Engineer: What surface does this antibody Fv cover on the anti-anti-sigma regulatory factor from Magnetococcaceae?

Target: MTFSDSGEIVVTQNDSETVIRVRGRFNVQQLFEVNNIRPSDQPNHSYIIDLTETEFLDSSGMGIILRLREQVSGTKENMVIRNARPGIRRLLETVQFDKLFTVL

Starting Fv: VH: QVQLVQSGAEVKKPGSSVKVSCKASGGTFSNRIVSWVRQAPGQGLEWMGWIDIEDGDTNYAQKFQGRVIITADESSNTAYMELNSLKSEDTAVYYCAKEQNLRVRIENQPGLGPFEIWGQGTMVTVSS VL: DIVLTQTPLSLPVSLGDQASISCRSSQSLVDSFGNTYLHWYLQKPGQSPKLLIYKASNRASGVPDRFSGSGSGTDFTLKISRVEAEDLGVYFCSQSPNKSSITFGAGTKLELK

Predicted structure:
């Protein structure tokens, strides 16, 4: 009934990968905080955007995901979006995120 | 809009102990590190230790290990710092400070975030 | 412990000047994931410290854009593009790459000429 207007991005990093879990829904205030996510110096590092707990994704959320790609100088090869719910999956494909990310 | 409100100034004799309180107002400490930092008159800032409010874990600066006890009472939203065996060199303003809480954060980082919210400070004077 | 050395210790300015404060660390403050654990605080006379810049270059909420931080590794700089009266006070850098050992620089007093 009551939607959570709060969302968060929780990051877990190790030597081989950075897992970026996107929870709930987002607002524009989180965009400037993405600078907290630094690109890895490790070769062959993978960036995984995990949408398992993503309830809602709009233009603000898509902007955050694009900013994450910019922040880490991501490529389609080293950036994965995974576990999107069917509605979110269709949105990602409609805006052609599958050309910028490996969508699983 | 959390504010940290500390207990009032204290005058203590050498060899005694002091316990300073730090109460969260306008919110809770929840899921955050609270540190204690002191500042001797005319001097810089010195970190004493922290407590993780969620699990009660503490970490103390080596200089204060064995003399400082940091505790918290989650039900009253209050953290405490007790400093034992006071010396005149312990005369300082004592601050509690709360770690920054961001909507975009790194959960497993090895370092500590900055101190975003500070209490007003508690003057502790140690004199004969 | 990691030592932070601030220079200058005193920085006299006129209002409207640009100011630059240096903080040097005895060890790298960057973890293997690129996180930099260098923060800047301002303490005005009679007040508690206030967070200005976190993780070298990020402005804290409510901090004017005339404040900027830069640097990496061991050498860090805080700049104020146009000093205002409310900016006067003591600036401290702080390091926290190890949760068991947090230290502060000695401070830089920004004061009127």
């Amino acid at each position: 009934m009551t939607f959570s207007d709060s969302g968060e991005i929780v990051v877990t990093q190790n030597d081989s990968e950075t897992v970026i879990r996107v929870r709930g829904r987002f607002n524009v205030q989180q965009l400037f905080e993405v600078n907290n996510i630094r690109p890895s110096d490790q070769p062959n590092h993978s960036y995984i955007i995990d949408l398992t707990e993503t309830e809602f994704l709009d233009s603000s959320g898509m902007g955050i995901i694009l900013r994450l790609r910019e922040q880490v100088s991501g490529t389609k090869e080293n950036m994965v979006i995974r576990n999107a719910r069917p509605g979110i999956r269709r949105l990602l494909e409609t805006v052609q995120f599958d050309k910028l990310f490996t969508v699983l | 809009q959390v504010q940290l409100v500390q207990s009032g100034a204290e005058v203590k004799k050498p060899g005694s102990s002091v316990k300073v309180s730090c109460k969260a107002s306008g919110g809770t400490f929840s899921n955050r590190i609270v540190s204690w930092v002191r500042q001797a008159p005319g001097q810089g800032l010195e970190w004493m230790g922290w407590i993780d409010i969620e699990d009660g874990d503490t970490n103390y600066a080596q200089k204060f290990q064995g003399r400082v006890i940091i505790t918290a009472d989650e039900s009253s939203n209050t953290a405490y710092m007790e400093l034992n065996s006071l010396k005149s060199e312990d005369t300082a303003v004592y601050y509690c400070a709360k770690e920054q809480n961001l909507r975009v954060r790194i959960e497993n980082q090895p370092g500590l975030g900055p101190f975003e919210i500070w209490g007003q400070g508690t003057m502790v004077t140690v004199s004969s | 412990d990691i030592v932070l050395t601030q220079t200058p210790l005193s920085l006299p300015v006129s209002l409207g000047d640009q100011a630059s404060i240096s903080c040097r660390s005895s060890q790298s403050l960057v973890d293997s994931f690129g996180n930099t654990y260098l923060h800047w605080y301002l303490q005005k006379p009679g007040q508690s410290p206030k967070l200005l810049i976190y993780k070298a270059s990020n402005r804290a909420s409510g901090v004017p854009d005339r404040f900027s931080g830069s640097g990496s590794g061991t050498d860090f700089t805080l700049k104020i593009s146009r000093v205002e009266a409310e900016d006067l006070g003591v600036y401290f850098c702080s390091q926290s790459p190890n949760k068991s050992s947090i230290t502060f620089g000695a401070g830089t007093k920004l004061e009127l000429k």

Analyst: It covers a strand and a neighboring helix. Numbering sequentially along each chain, heavy CDR-H3 pairs its backbone with target Ile9 and Val11 and reaches the helix around Glu33, while light Phe33 rests against target Gln13 and Asn14. Every structure and outcome here is computed, not measured.

Engineer: What does isoleucine in place of heavy Leu102 do?

Analyst: It ranks far lower than the parent, meaning the best design so far. Leucine lies against target Glu33, but the variant cannot be placed reliably. Branching beside the backbone may suit this loop poorly.

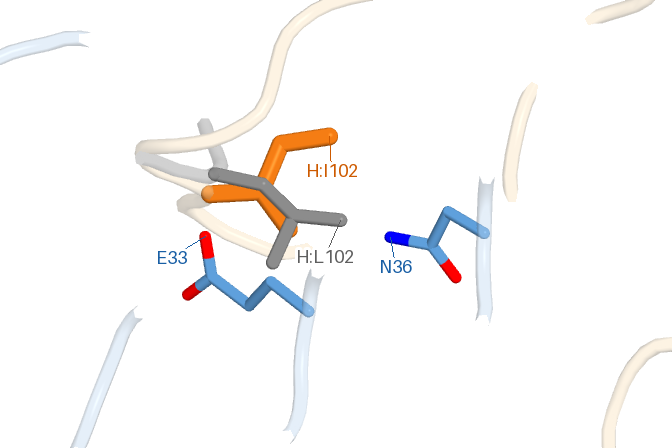
Isoleucine (orange) in place of heavy Leu102 (gray), with target Glu33 and Asn36 in blue. Only one of the repeated predictions is pictured each time, with dashes for its possible hydrogen bonds; the text counts only contacts that most of the models share.

Engineer: And leucine in place of heavy Pro110?

Analyst: Predicted binding is much weaker. Proline has no steady target contact, yet without it the binding arrangement becomes uncertain. Its rigid ring may help shape CDR-H3.

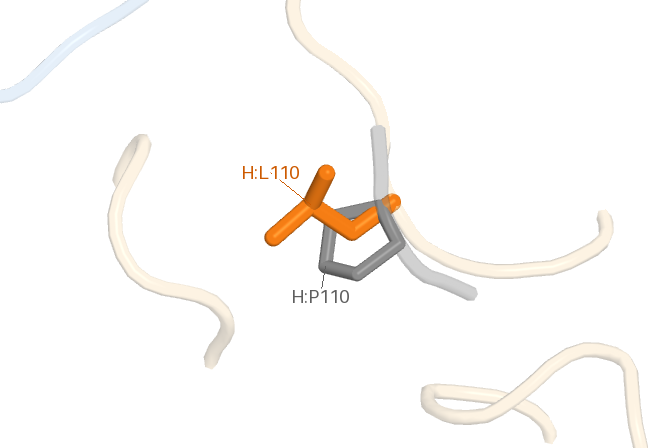
Leucine in place of heavy Pro110, overlaid on the parent's pose.

Engineer: Leucine in place of heavy Arg105?

Analyst: That is a far poorer predicted binder, with no dependable pose. Arginine pairs with the target strand and forms a salt bridge with its Glu8. Losing that bridge probably outweighs any relief from the like charge of target Arg23.

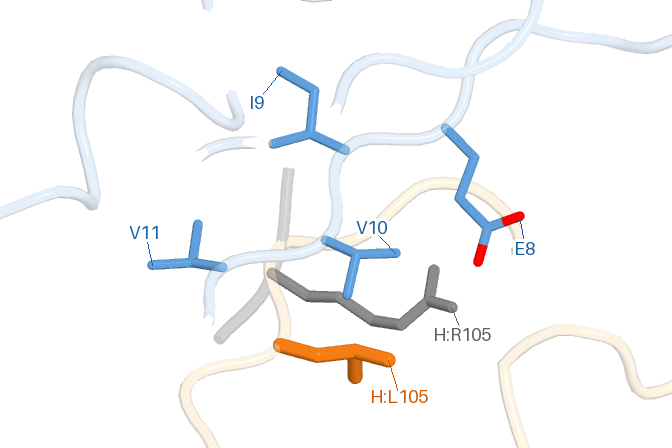
Leucine in place of heavy Arg105, with target Glu8, Ile9, Val10 and Val11.

Engineer: How about alanine in place of heavy Leu102?

Analyst: It is far inferior by the score. No clear pose emerges, and a methyl group may be too short to replace leucine against target Glu33.

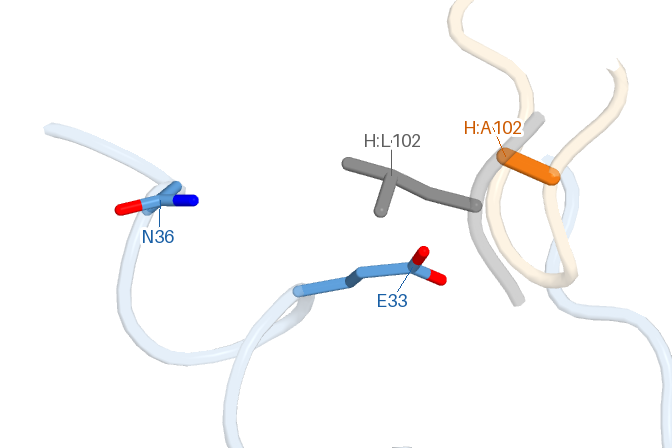
Alanine in place of heavy Leu102, with target Glu33 and Asn36.

Engineer: And proline in place of heavy Leu102?

Analyst: This variant also ranks much lower, and its placement is unresolved. Besides giving up leucine's reach toward target Glu33, proline restricts the backbone, which could distort the adjoining strand pairing.

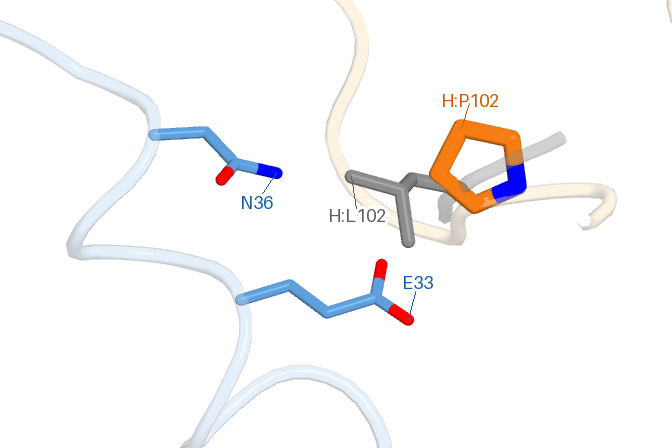
Proline in place of heavy Leu102, with target Glu33 and Asn36.

Engineer: What about valine in place of heavy Glu107?

Analyst: Predicted binding is stronger, so this becomes the parent. The salt bridge to target Arg21 goes, but packing against target Val10 and backbone pairing with Val11 remain. Valine favors strands and plausibly suits that nonpolar neighbor. Elsewhere, light Ser32 gains hydrogen bonds to target Ser40, Asp41 and Gln42.

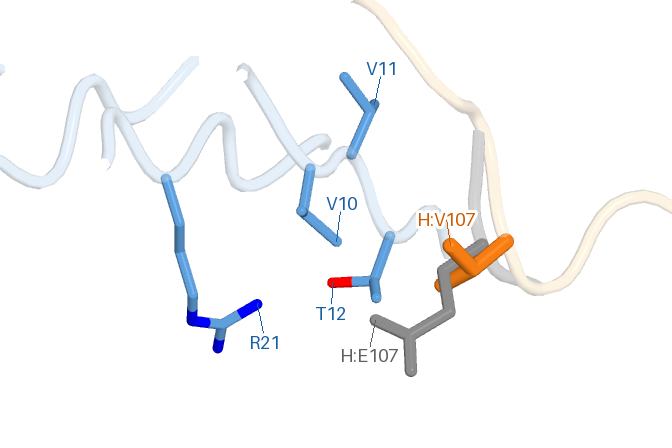
Valine in place of heavy Glu107, with target Val10, Val11, Thr12 and Arg21.

Engineer: Isoleucine in place of heavy Val104?

Analyst: It is predicted to destabilize the complex greatly. Valine nestles among target Ile9, Gln30, Glu33 and Ile37. Isoleucine keeps those contacts and adds Val34, so the contacts do not explain the drop, though crowding is possible.

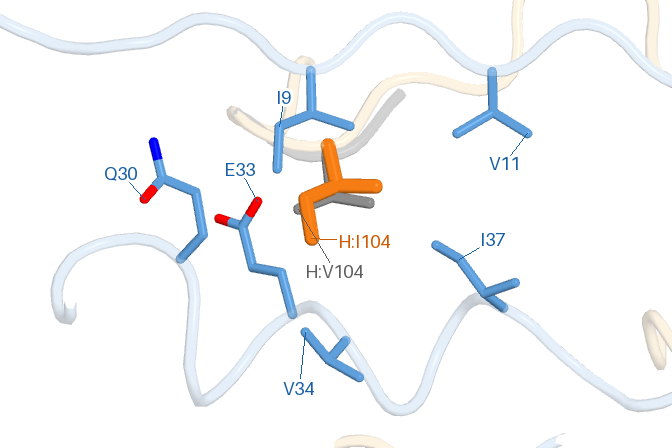
Isoleucine in place of heavy Val104, with target Ile9, Gln30, Glu33, Val34 and Ile37.

Engineer: Tryptophan in place of heavy Arg103?

Analyst: Predicted binding is far weaker. In this parent, arginine hydrogen-bonds to target Ser6, Gln29 and the Gly7 backbone. Tryptophan yields no trustworthy pose, perhaps because its bulky ring fits badly between strand and helix.

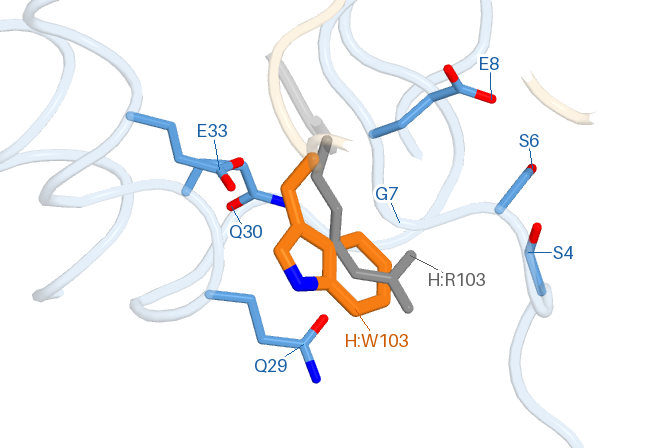
Tryptophan in place of heavy Arg103, with target Ser6, Gly7, Gln29 and Glu33.

Engineer: What does glutamine in place of light Asn35 do?

Analyst: It makes a much poorer predicted binder. Asparagine hydrogen-bonds to target Gln13, whereas the longer amide bonds to the backbone of target Asn36. Light Ser32 also loses its bonds to the target loop, suggesting that CDR-L1 shifts.

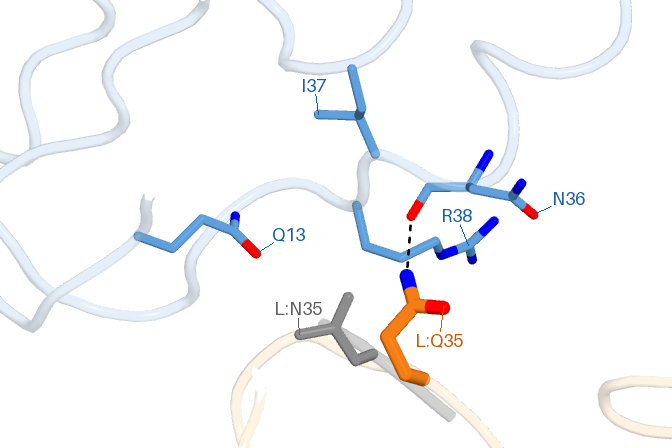
Glutamine in place of light Asn35, with target Gln13, Asn36, Ile37 and Arg38.

Engineer: And isoleucine in place of heavy Leu102 on the current parent?

Analyst: It ranks far lower here too. Isoleucine only grazes target Glu33, and light Ser32 loses its hydrogen bonds. New packing of heavy Asn108 against target Gln13, and light Phe33 against target Ser40, apparently cannot compensate.

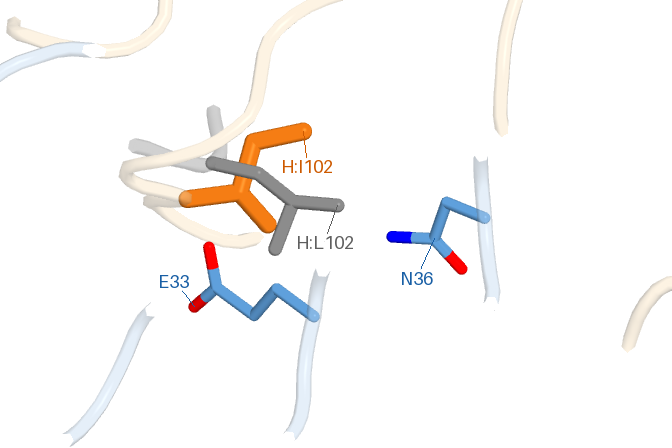
Isoleucine in place of heavy Leu102, with target Glu33 and Asn36.

Engineer: Threonine in place of light Ser32?

Analyst: That is inferior by the score. Serine bonds along target Ser40, Asp41 and Gln42, while threonine merely brushes Asp41. Its extra methyl may prevent a close approach.

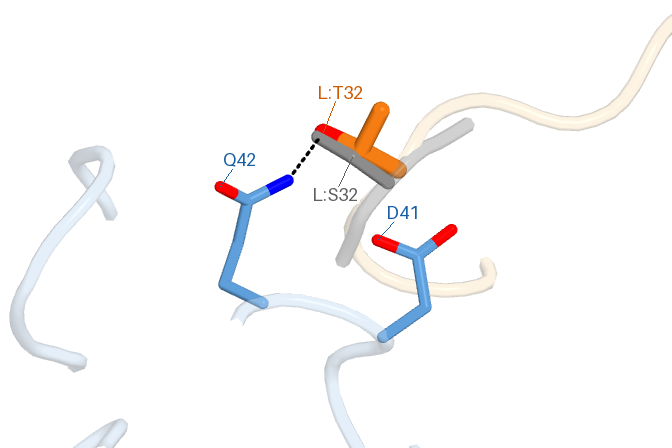
Threonine in place of light Ser32, with target Asp41 and Gln42.

Engineer: Tryptophan in place of light Tyr54?

Analyst: This mutation is predicted to stabilize the complex and is carried forward. The framework tyrosine hardly reaches target Glu33 and Asn36, but the larger ring lies against Asn36. Heavy Leu102 gains packing and heavy Val104 a backbone hydrogen bond with that same residue, suggesting a snugger fit around the helix.

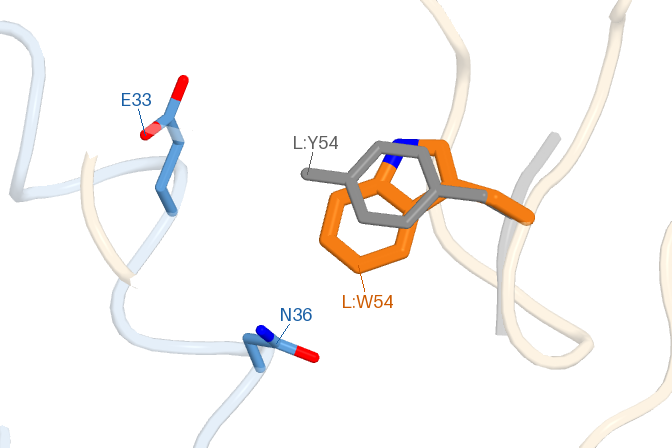
Tryptophan in place of light Tyr54, with target Glu33 and Asn36.

Engineer: Leucine in place of light Gly34?

Analyst: The variant ranks much lower. Either residue only skims target Arg38 and Pro39, but light Ser32 loses its bonds to target Ser40 and Gln42, and light Asn35 its bond to target Gln13. Glycine may permit a turn that positions both neighbors.

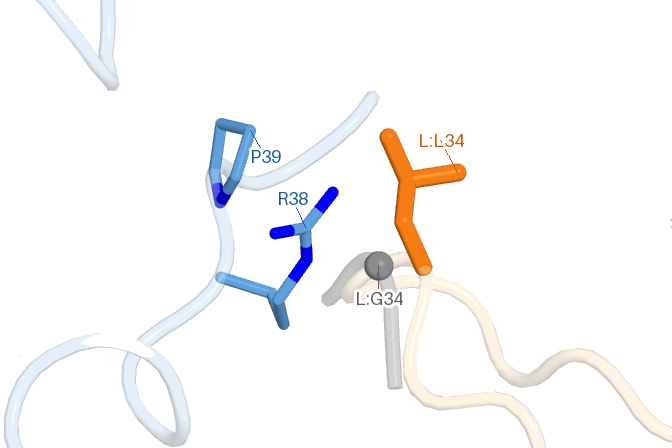
Leucine in place of light Gly34, with target Arg38 and Pro39.

Engineer: How about leucine in place of heavy Ile106?

Analyst: Predicted binding is much weaker. Isoleucine touches target Val11, Gln13 and Asn36, while leucine keeps only Val11. Heavy Asn108 also loses its hold on target Thr12 and Gln13. Isoleucine's shape seems needed to bridge strand and helix.

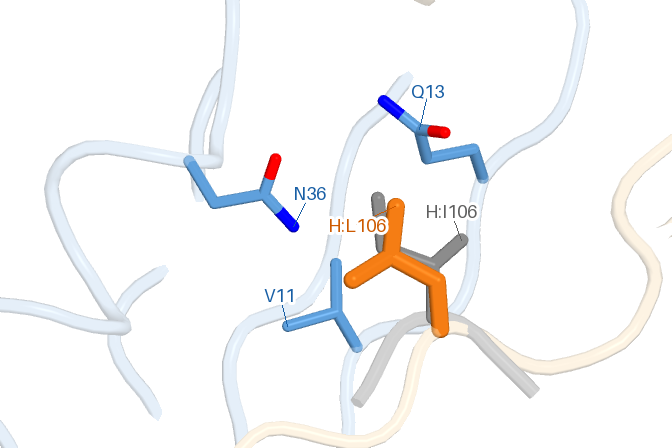
Leucine in place of heavy Ile106, with target Val11, Gln13 and Asn36.

Engineer: And alanine in place of heavy Arg103?

Analyst: It is a poorer predicted binder. Alanine keeps the backbone bonds to target Ile9 and Glu33, still touches Gln29 and adds Gln30. However, heavy Leu102 and Val104 lose their contacts with target Asn36, and heavy Ile106 with target Gln13, so arginine may help seat the whole loop.

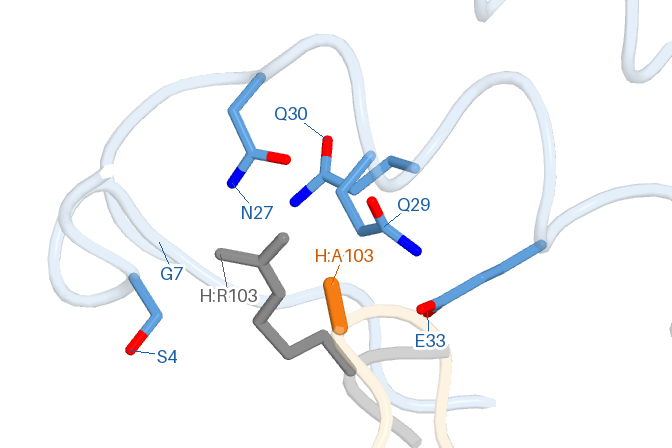
Alanine in place of heavy Arg103, with target Gln29, Gln30 and Glu33.

Engineer: Which design comes out best overall?

Analyst: The one with valine in place of heavy Glu107 and tryptophan in place of light Tyr54. It ranks far higher than the start, with moderate confidence in its predicted interface.

Final Fv: VH: QVQLVQSGAEVKKPGSSVKVSCKASGGTFSNRIVSWVRQAPGQGLEWMGWIDIEDGDTNYAQKFQGRVIITADESSNTAYMELNSLKSEDTAVYYCAKEQNLRVRIVNQPGLGPFEIWGQGTMVTVSS VL: DIVLTQTPLSLPVSLGDQASISCRSSQSLVDSFGNTYLHWYLQKPGQSPKLLIWKASNRASGVPDRFSGSGSGTDFTLKISRVEAEDLGVYFCSQSPNKSSITFGAGTKLELK

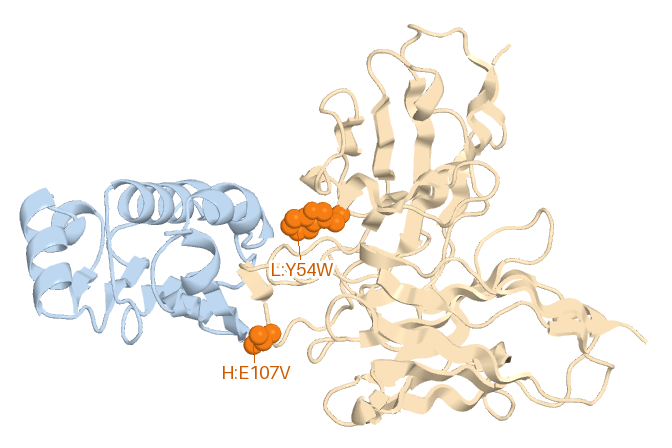
The final complex, with the target pale blue, the binder pale orange and the mutated side chains as orange spheres.

Engineer: So what does this target want from a binder?

Analyst: The predictions favor a heavy CDR-H3 that pairs with the target strand while packing against the helix. On the heavy chain, that means arginine at 103 and 105, the latter facing target Glu8, and valine over glutamate at 107. Nonpolar shape appears to matter closely at heavy Leu102, Val104 and Ile106.

On the light chain, they favor a broad ring at 54 against target Asn36, with compact Ser32, Gly34 and Asn35 supporting hydrogen bonds to target Gln13 and the Ser40 to Gln42 loop. They disfavor enlarging those three light residues, putting leucine at heavy 110, and even conservative swaps at heavy 102, 104 and 106.